# Side-chain recognition in a minibinder for toxin HigB-2

The target was toxin HigB-2 from Marinococcus.

Target sequence: MHREFIYTPTFDKRWERLKLSDTDLRELEQLLLEDPERGDTETGTGGIKKMRFAPSRSNQGKSGSYRVVYLNIPVTDRTICILIFTKSEQASLSKEEKNELKKLSIQLKQLYGQQ

Starting minibinder sequence: MSEEESREAREEFRENYEKYYKKASPKKKKKLEKYKKDFEKKLEKYEKEAKKNPKGGLIGLALLRILNYVFFEKIKKEE

Computed backbone of the complex, before any changes:
Amino acid sequence: MHREFIYTPTFDKRWERLKLSDTDLRELEQLLLEDPERGDTETGTGGIKKMRFAPSRSNQGKSGSYRVVYLNIPVTDRTICILIFTKSEQASLSKEEKNELKKLSIQLKQLYGQQ
Amino acid sequence: MSEEESREAREEFRENYEKYYKKASPKKKKKLEKYKKDFEKKLEKYEKEAKKNPKGGLIGLALLRILNYVFFEKIKKEE
């Protein structure tokens, strides 16, 4: 395996609440293995990315449309899955939310960027 | 939606705070108390945003939960 995936407890609890399966998680992981830089970088966040995720088993693409917030740490080959939410839950990220994401990115790099 | 995020933020914070506070040195207790004040201020702010706007504060509350998790992981490592 060339990459370690780490999931925050918040990501895990929301994954379960959204009734997403282990098979769906393998799909997300495959997308990130193929291209760890797949999503868009949120400006001002220290490299936090957001990607669209639509599991293949979804009966309705619209209701199965999710956003995944993650951080790729190349030096340790780790991808931190931070948060998942539905398209309907998404608003534009505020300046304050971007500042909090920047704080988080620094702390995650400290926790998971050490070999 | 945002009510669930707020409830979980409060529960998760309380459980971790109580766990580490009771066994913390005086120096670490001060660090925990300072963080608690900052957490409570942020929580109130995002809860107010959530009441004004259906989508307001939701992402901020979720991020606060994750920041709390990371804070306590660092506290755990310092033990």

All structures and binding effects described here are model predictions, and experiments might show otherwise.

## 1. R65M

R65M was predicted to be a neutral change, leaving the starting sequence as the best design so far. In the binder's third helix, R65 had rested against target T10, close to the like charges of K13 and R17. Methionine removed that charge but only grazed T10, so relief from repulsion may have been offset by poorer packing.

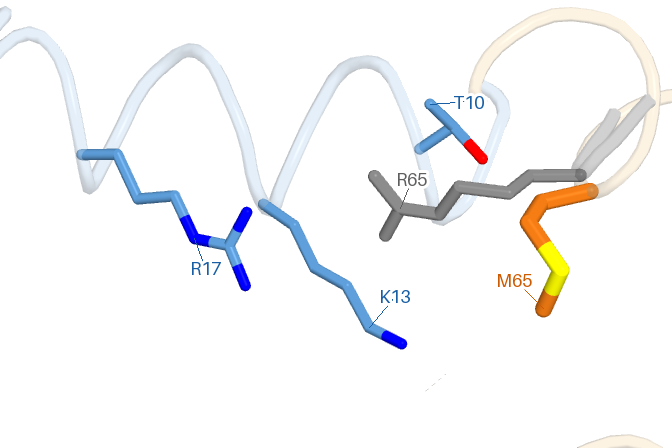
R65M near target T10, K13 and R17, with the old side chain in gray, the new one in orange and target residues in blue. In every panel, a dashed line is a polar contact in that particular model; the text goes by what most predictions agree on, which may be fewer bonds.

## 2. V70I

With V70I, the predicted affinity for the target fell, and valine was retained. Binder V70, also in the third helix, had lain against Q107 and L111 on a target helix. Isoleucine kept Q107 but lost L111, and binder K74 lost its hydrogen bond to target Q110. The extra carbon apparently disturbed the fit between the helices.

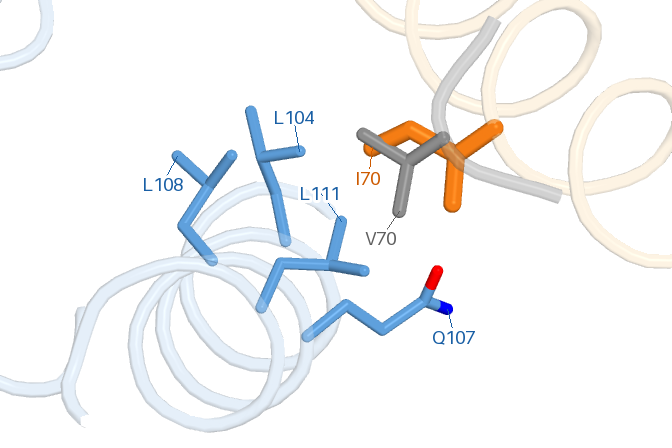
V70I beside target L104, Q107, L108 and L111.

## 3. V70W and K74M

Together, V70W and K74M were a large predicted setback and were discarded. Tryptophan reached target L108, L111 and Y112 but left Q107. One turn along the binder helix, methionine gave up the lysine's hydrogen bond to target Q110 and its packing on L111. Either the ring's bulk or the lost lysine contacts could have been responsible.

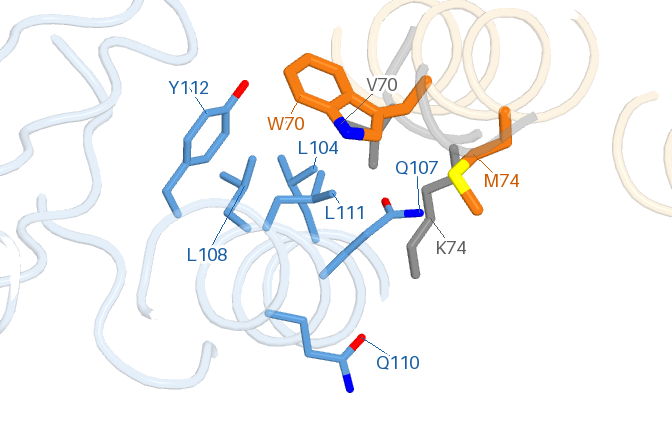
V70W and K74M with target L104, Q107, L108, Q110, L111 and Y112.

## 4. E12Q

The E12Q variant was expected to bind less tightly than the best design so far and was set aside. E12, in the binder's first helix, had formed a salt bridge with target K13. Glutamine, similar in size but uncharged, held no lasting contact with the target, which suggested that the charge mattered.

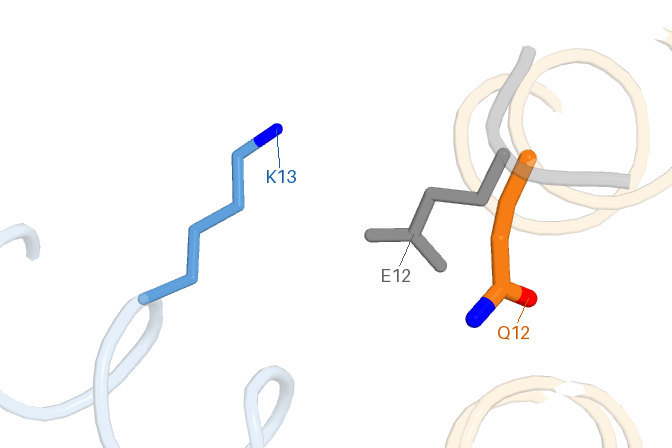
E12Q and target K13.

## 5. M1F and E8Y

Predicted binding deteriorated with M1F and E8Y, and neither was kept. M1, at the binder's N-terminus, had only brushed target E89, whereas E8 in the first helix had made a salt bridge with target R17. Neither aromatic replacement settled on the target. The lost ion pair was a plausible cause, although this step did not separate the substitutions.

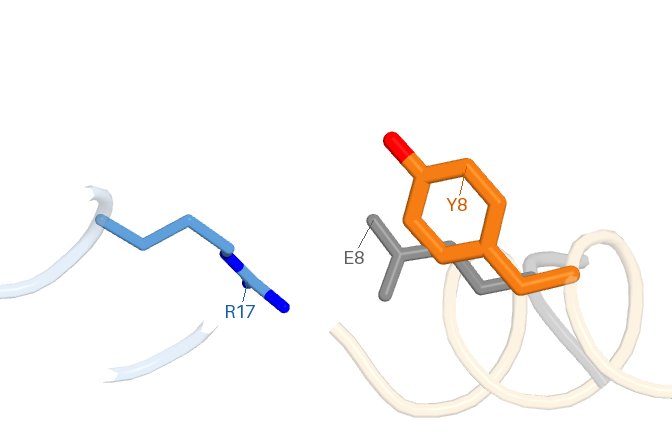
E8Y and target R17.

## 6. M1I and E5L

The complex bearing M1I and E5L was predicted to be much looser, so both were dropped. Isoleucine lost the marginal contact with target E89. Leucine, in the binder's first helix, lost the salt bridges from E5 to target R14 and R17 and found nothing in exchange. A hydrocarbon cannot pair with arginine's charge, but the penalty could not be assigned to E5L alone.

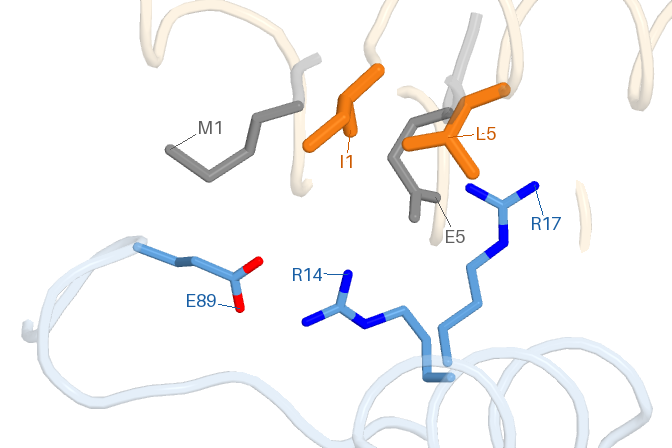
E5L and M1I with target R14, R17 and E89.

## 7. R65F and E73D

R65F with E73D probably made a far worse binder, and the pair was not adopted. Phenylalanine only skimmed target T10, while binder position 73, further along the third helix, remained at the fringe of target L111. Binder V70 also lost its packing on L111. Since methionine had been tolerated at position 65, losing arginine's charge seemed an insufficient explanation; the rigid ring or the shorter acid may have contributed.

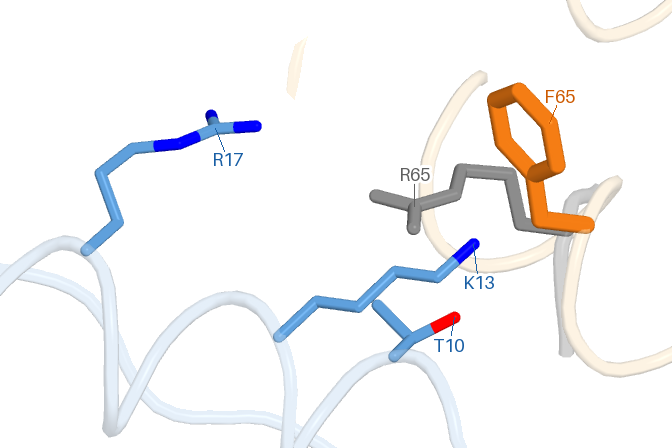
R65F with target T10, K13 and R17.

## 8. I66Y

With I66Y, computed affinity dropped sharply, and isoleucine stayed. From the middle of the binder's third helix, I66 had fitted against target T8, T10, L104 and the strand residues I82 and L83. Tyrosine kept T8 and L104 and reached P9 and L108, but lost T10 and the strand. Neighboring binder residues L63 and L67 lost contacts too, suggesting that the ring was too large for this largely hydrophobic site.

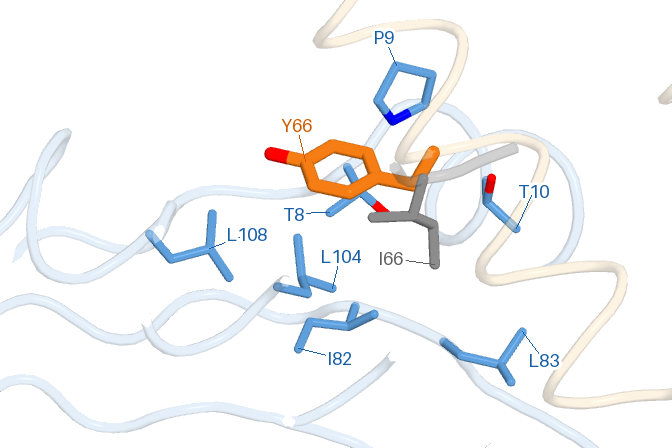
I66Y among target T8, P9, T10, I82, L83, L104 and L108.

## 9. E12D

E12D amounted to a predicted setback and was not carried forward. Aspartate preserved the binder's negative charge but, being a methylene shorter, did not sustain the salt bridge to target K13. Read alongside E12Q, this implied that the position needed both charge and reach.

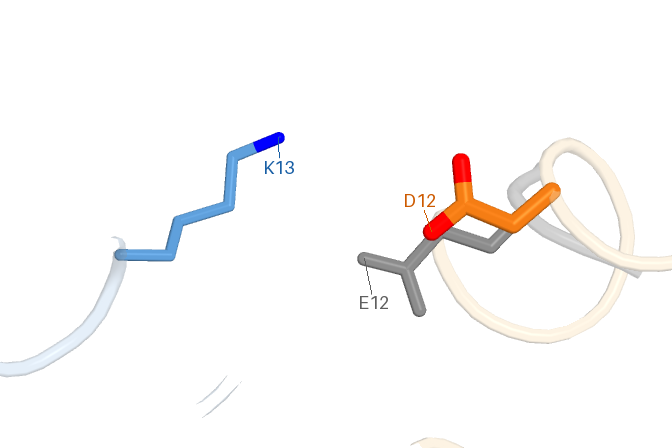
E12D and target K13.

## 10. E4Q

Taken alone, E4Q was expected to bind about as tightly as the best design so far, which remained unchanged. E4, early in the binder's first helix, had both packed against target R17 and formed a salt bridge with it. Glutamine preserved the packing and offered a hydrogen bond instead, apparently an adequate exchange with binder E5 and E8 also serving that arginine.

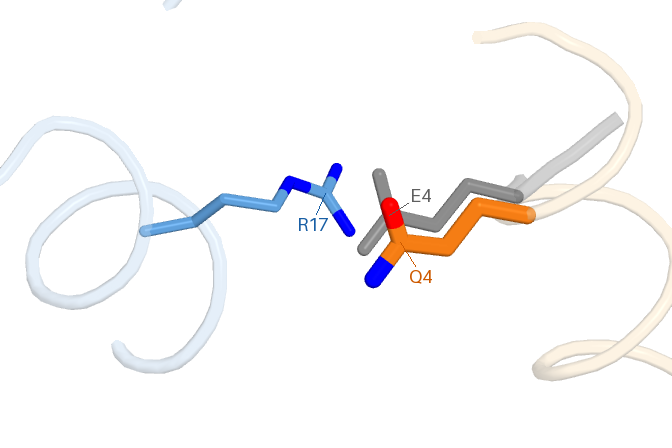
E4Q and target R17.

## 11. A9L and L61F

Modelled binding weakened with A9L and L61F, and both were left behind. These positions, in the binder's first and third helices, had no persistent target contact before or after. Elsewhere, binder E8 switched from target R17 to K13, E5 lost its salt bridge to target R14, and the G60 backbone lost its hydrogen bond to target E97. The larger side chains may have acted indirectly, by shifting the binder's helices.

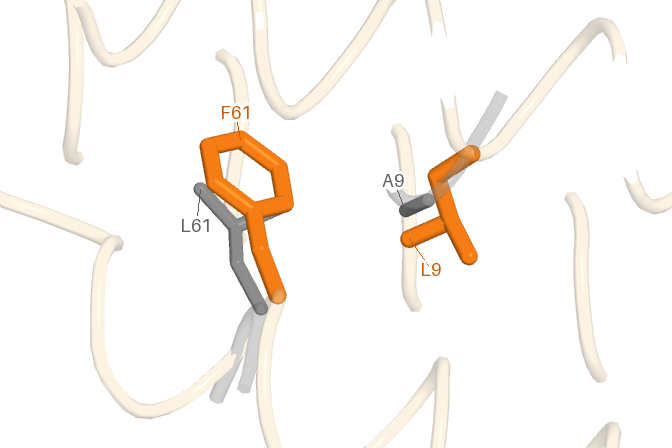
A9L and L61F, with no target residue close enough to be drawn.

## 12. E5V

The complex bearing E5V was predicted to be about as tight as before, and the substitution was not taken up. Valine forfeited the salt bridges to target R14 and R17 and retained only a glancing contact with R17. Those bridges therefore seemed dispensable, and their loss alone could not explain the large decline with M1I and E5L.

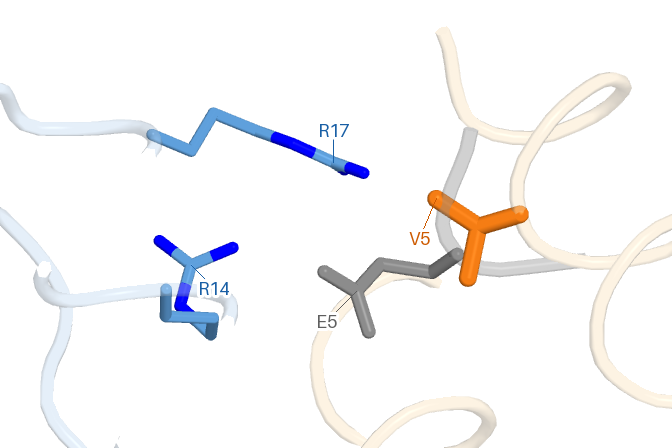
E5V with target R14 and R17.

## 13. K77W

K77W probably gave a weaker binder, so lysine was retained. Near the end of the binder's third helix, K77 had packed against target L111, whereas tryptophan scarcely reached it. Lysine's flexible hydrocarbon stem may have followed this surface better than a rigid ring could.

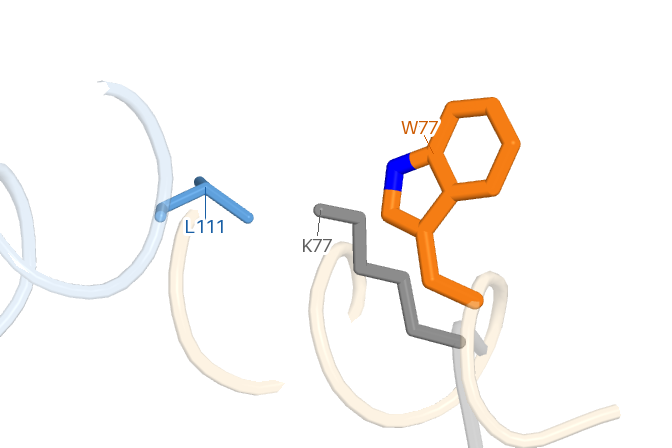
K77W and target L111.

## 14. L58Q

With L58Q, predicted affinity stayed about where it was, and the best design so far stood. Early in the binder's third helix, L58 had leaned on target E89. Glutamine left E89 and lightly touched target R14, while binder K55 picked up packing on target S88 and E89. Either leucine had contributed little or its neighbor compensated.

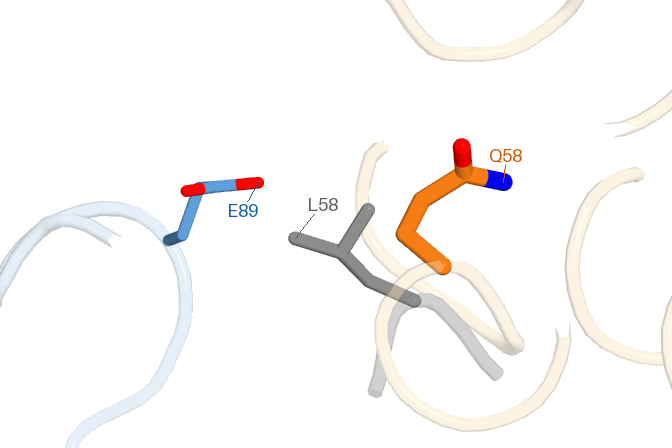
L58Q and target E89.

## 15. L63N

L63N was a major predicted setback and was discarded. In the binder's third helix, L63 had packed against E97 and L101 on a target helix. The shorter, polar asparagine lost both and met E100 instead, and the backbone hydrogen bond from binder G60 to target E97 disappeared. An amide was presumably a poor replacement for a hydrophobic anchor beside L101.

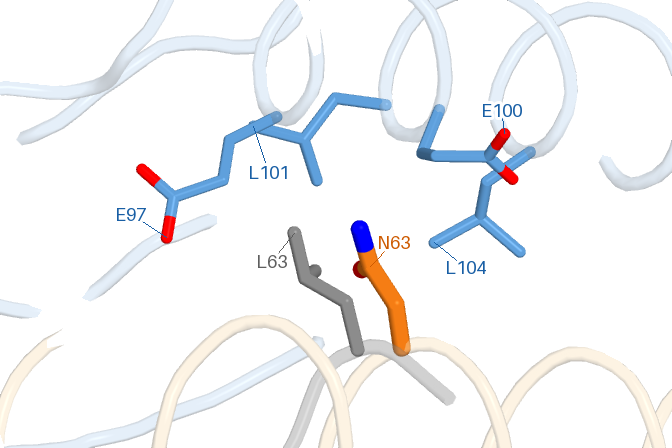
L63N with target E97, E100, L101 and L104.

## 16. L58F

The L58F variant was expected to bind more tightly and became the best design so far. Phenylalanine kept leucine's contact with target E89 and extended to R14 and the strand residue F85; binder E8 also gained a salt bridge to target K13. An aromatic face can pack well against both arginine and another ring. It probably filled space that neither leucine nor glutamine had used well.

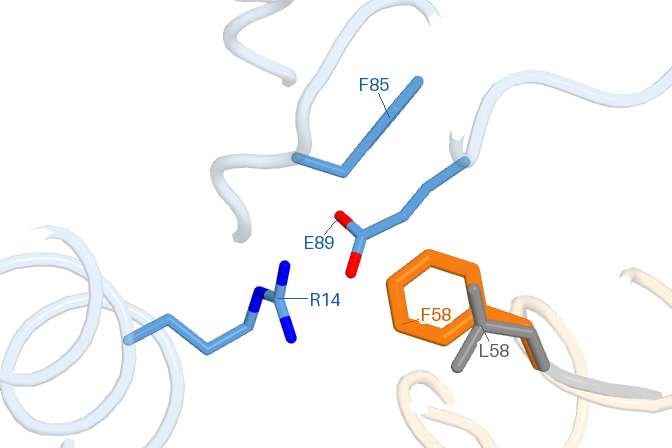
L58F with target R14, F85 and E89.

## 17. I66V and Y69D

Predicted binding improved when I66V and Y69D were added to the L58F design, and both were carried forward. Valine retained target T10, I82 and L104, exchanging T8 for L83. A turn further along the binder helix, aspartate kept tyrosine's packing on target P9 but traded a hydrogen bond to Y112 for bonds to the backbone and side chain of T10.

A carboxylate suits the exposed backbone amides at the start of a helix, where T10 lay. Binder V70 also gained packing on target L104 and L108, perhaps because the smaller side chains allowed a closer approach. Neither substitution was tested alone, so neither could be credited separately.

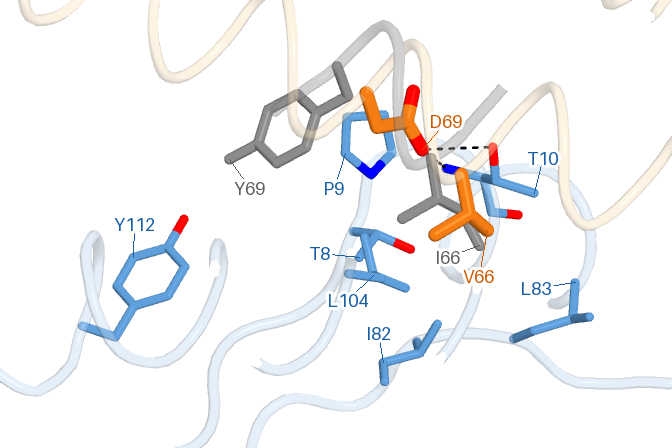
I66V and Y69D with target T8, P9, T10, I82, L83, L104 and Y112.

## 18. R65M

On this new background, the complex bearing R65M was predicted to be looser, and arginine was kept. Methionine replaced the packing on target T10 with a backbone hydrogen bond and removed the like charge near K13 and R17. However, binder E4 lost its packing and salt bridge with target R17, and M1 lost its contact with target E89. A substitution that had been neutral in the first step thus appeared to depend on its surroundings.

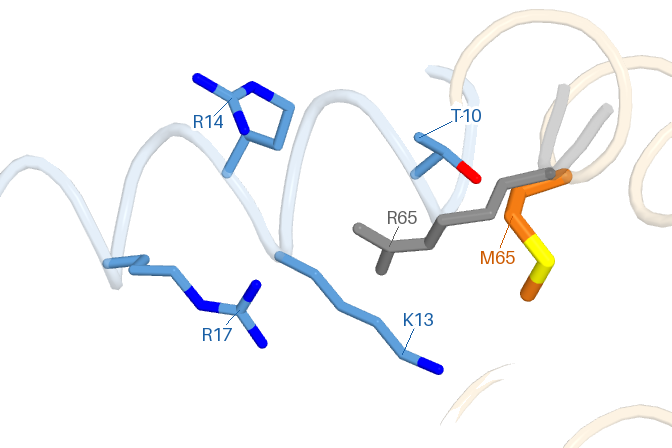
R65M with target T10, K13, R14 and R17.

## What the target favored

The best design overall carried L58F, I66V and Y69D. It was predicted to bind far better than the starting design, with a confidently modelled interface.

Final minibinder sequence: MSEEESREAREEFRENYEKYYKKASPKKKKKLEKYKKDFEKKLEKYEKEAKKNPKGGFIGLALLRVLNDVFFEKIKKEE

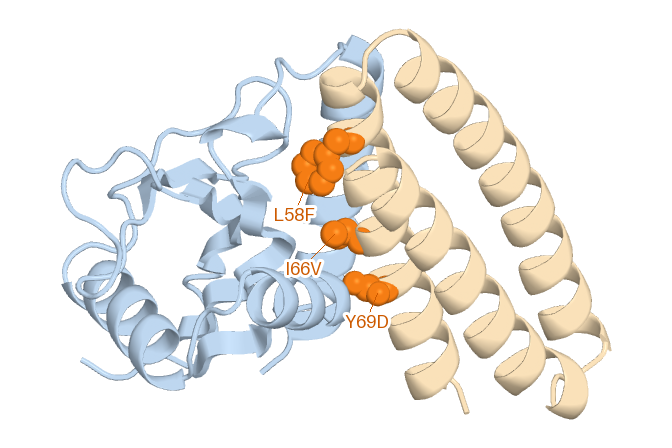
The final complex, with the target in pale blue, the binder in pale orange and side chains that differ from the start as orange spheres.

The predictions favored a closely fitted third helix as the core of the interface. They preferred an aromatic ring at binder position 58, against target R14, F85 and E89, and a hydrophobic leucine at 63, against target E97 and L101. Compact valines suited binder position 66, over target I82, L83 and L104, and position 70, beside target L104, Q107 and L108. Valine at 66 was favored in combination with an aspartate at 69 that hydrogen-bonded to target T10.

At the edges, the predictions favored a full-length glutamate at binder position 12 for target K13, a lysine at 77 for target L111 and, in the final setting, arginine at 65. The first helix's other acids faced the target's arginines, though E4 and E5 each tolerated an uncharged replacement.

The changes to avoid, by these predictions, were a bulky ring at binder position 66 or 77, extra bulk at 70, a small polar residue at 63, and loss of charge or reach at 12. Added hydrophobic size was favored only where it met more target surface while preserving the packing already there.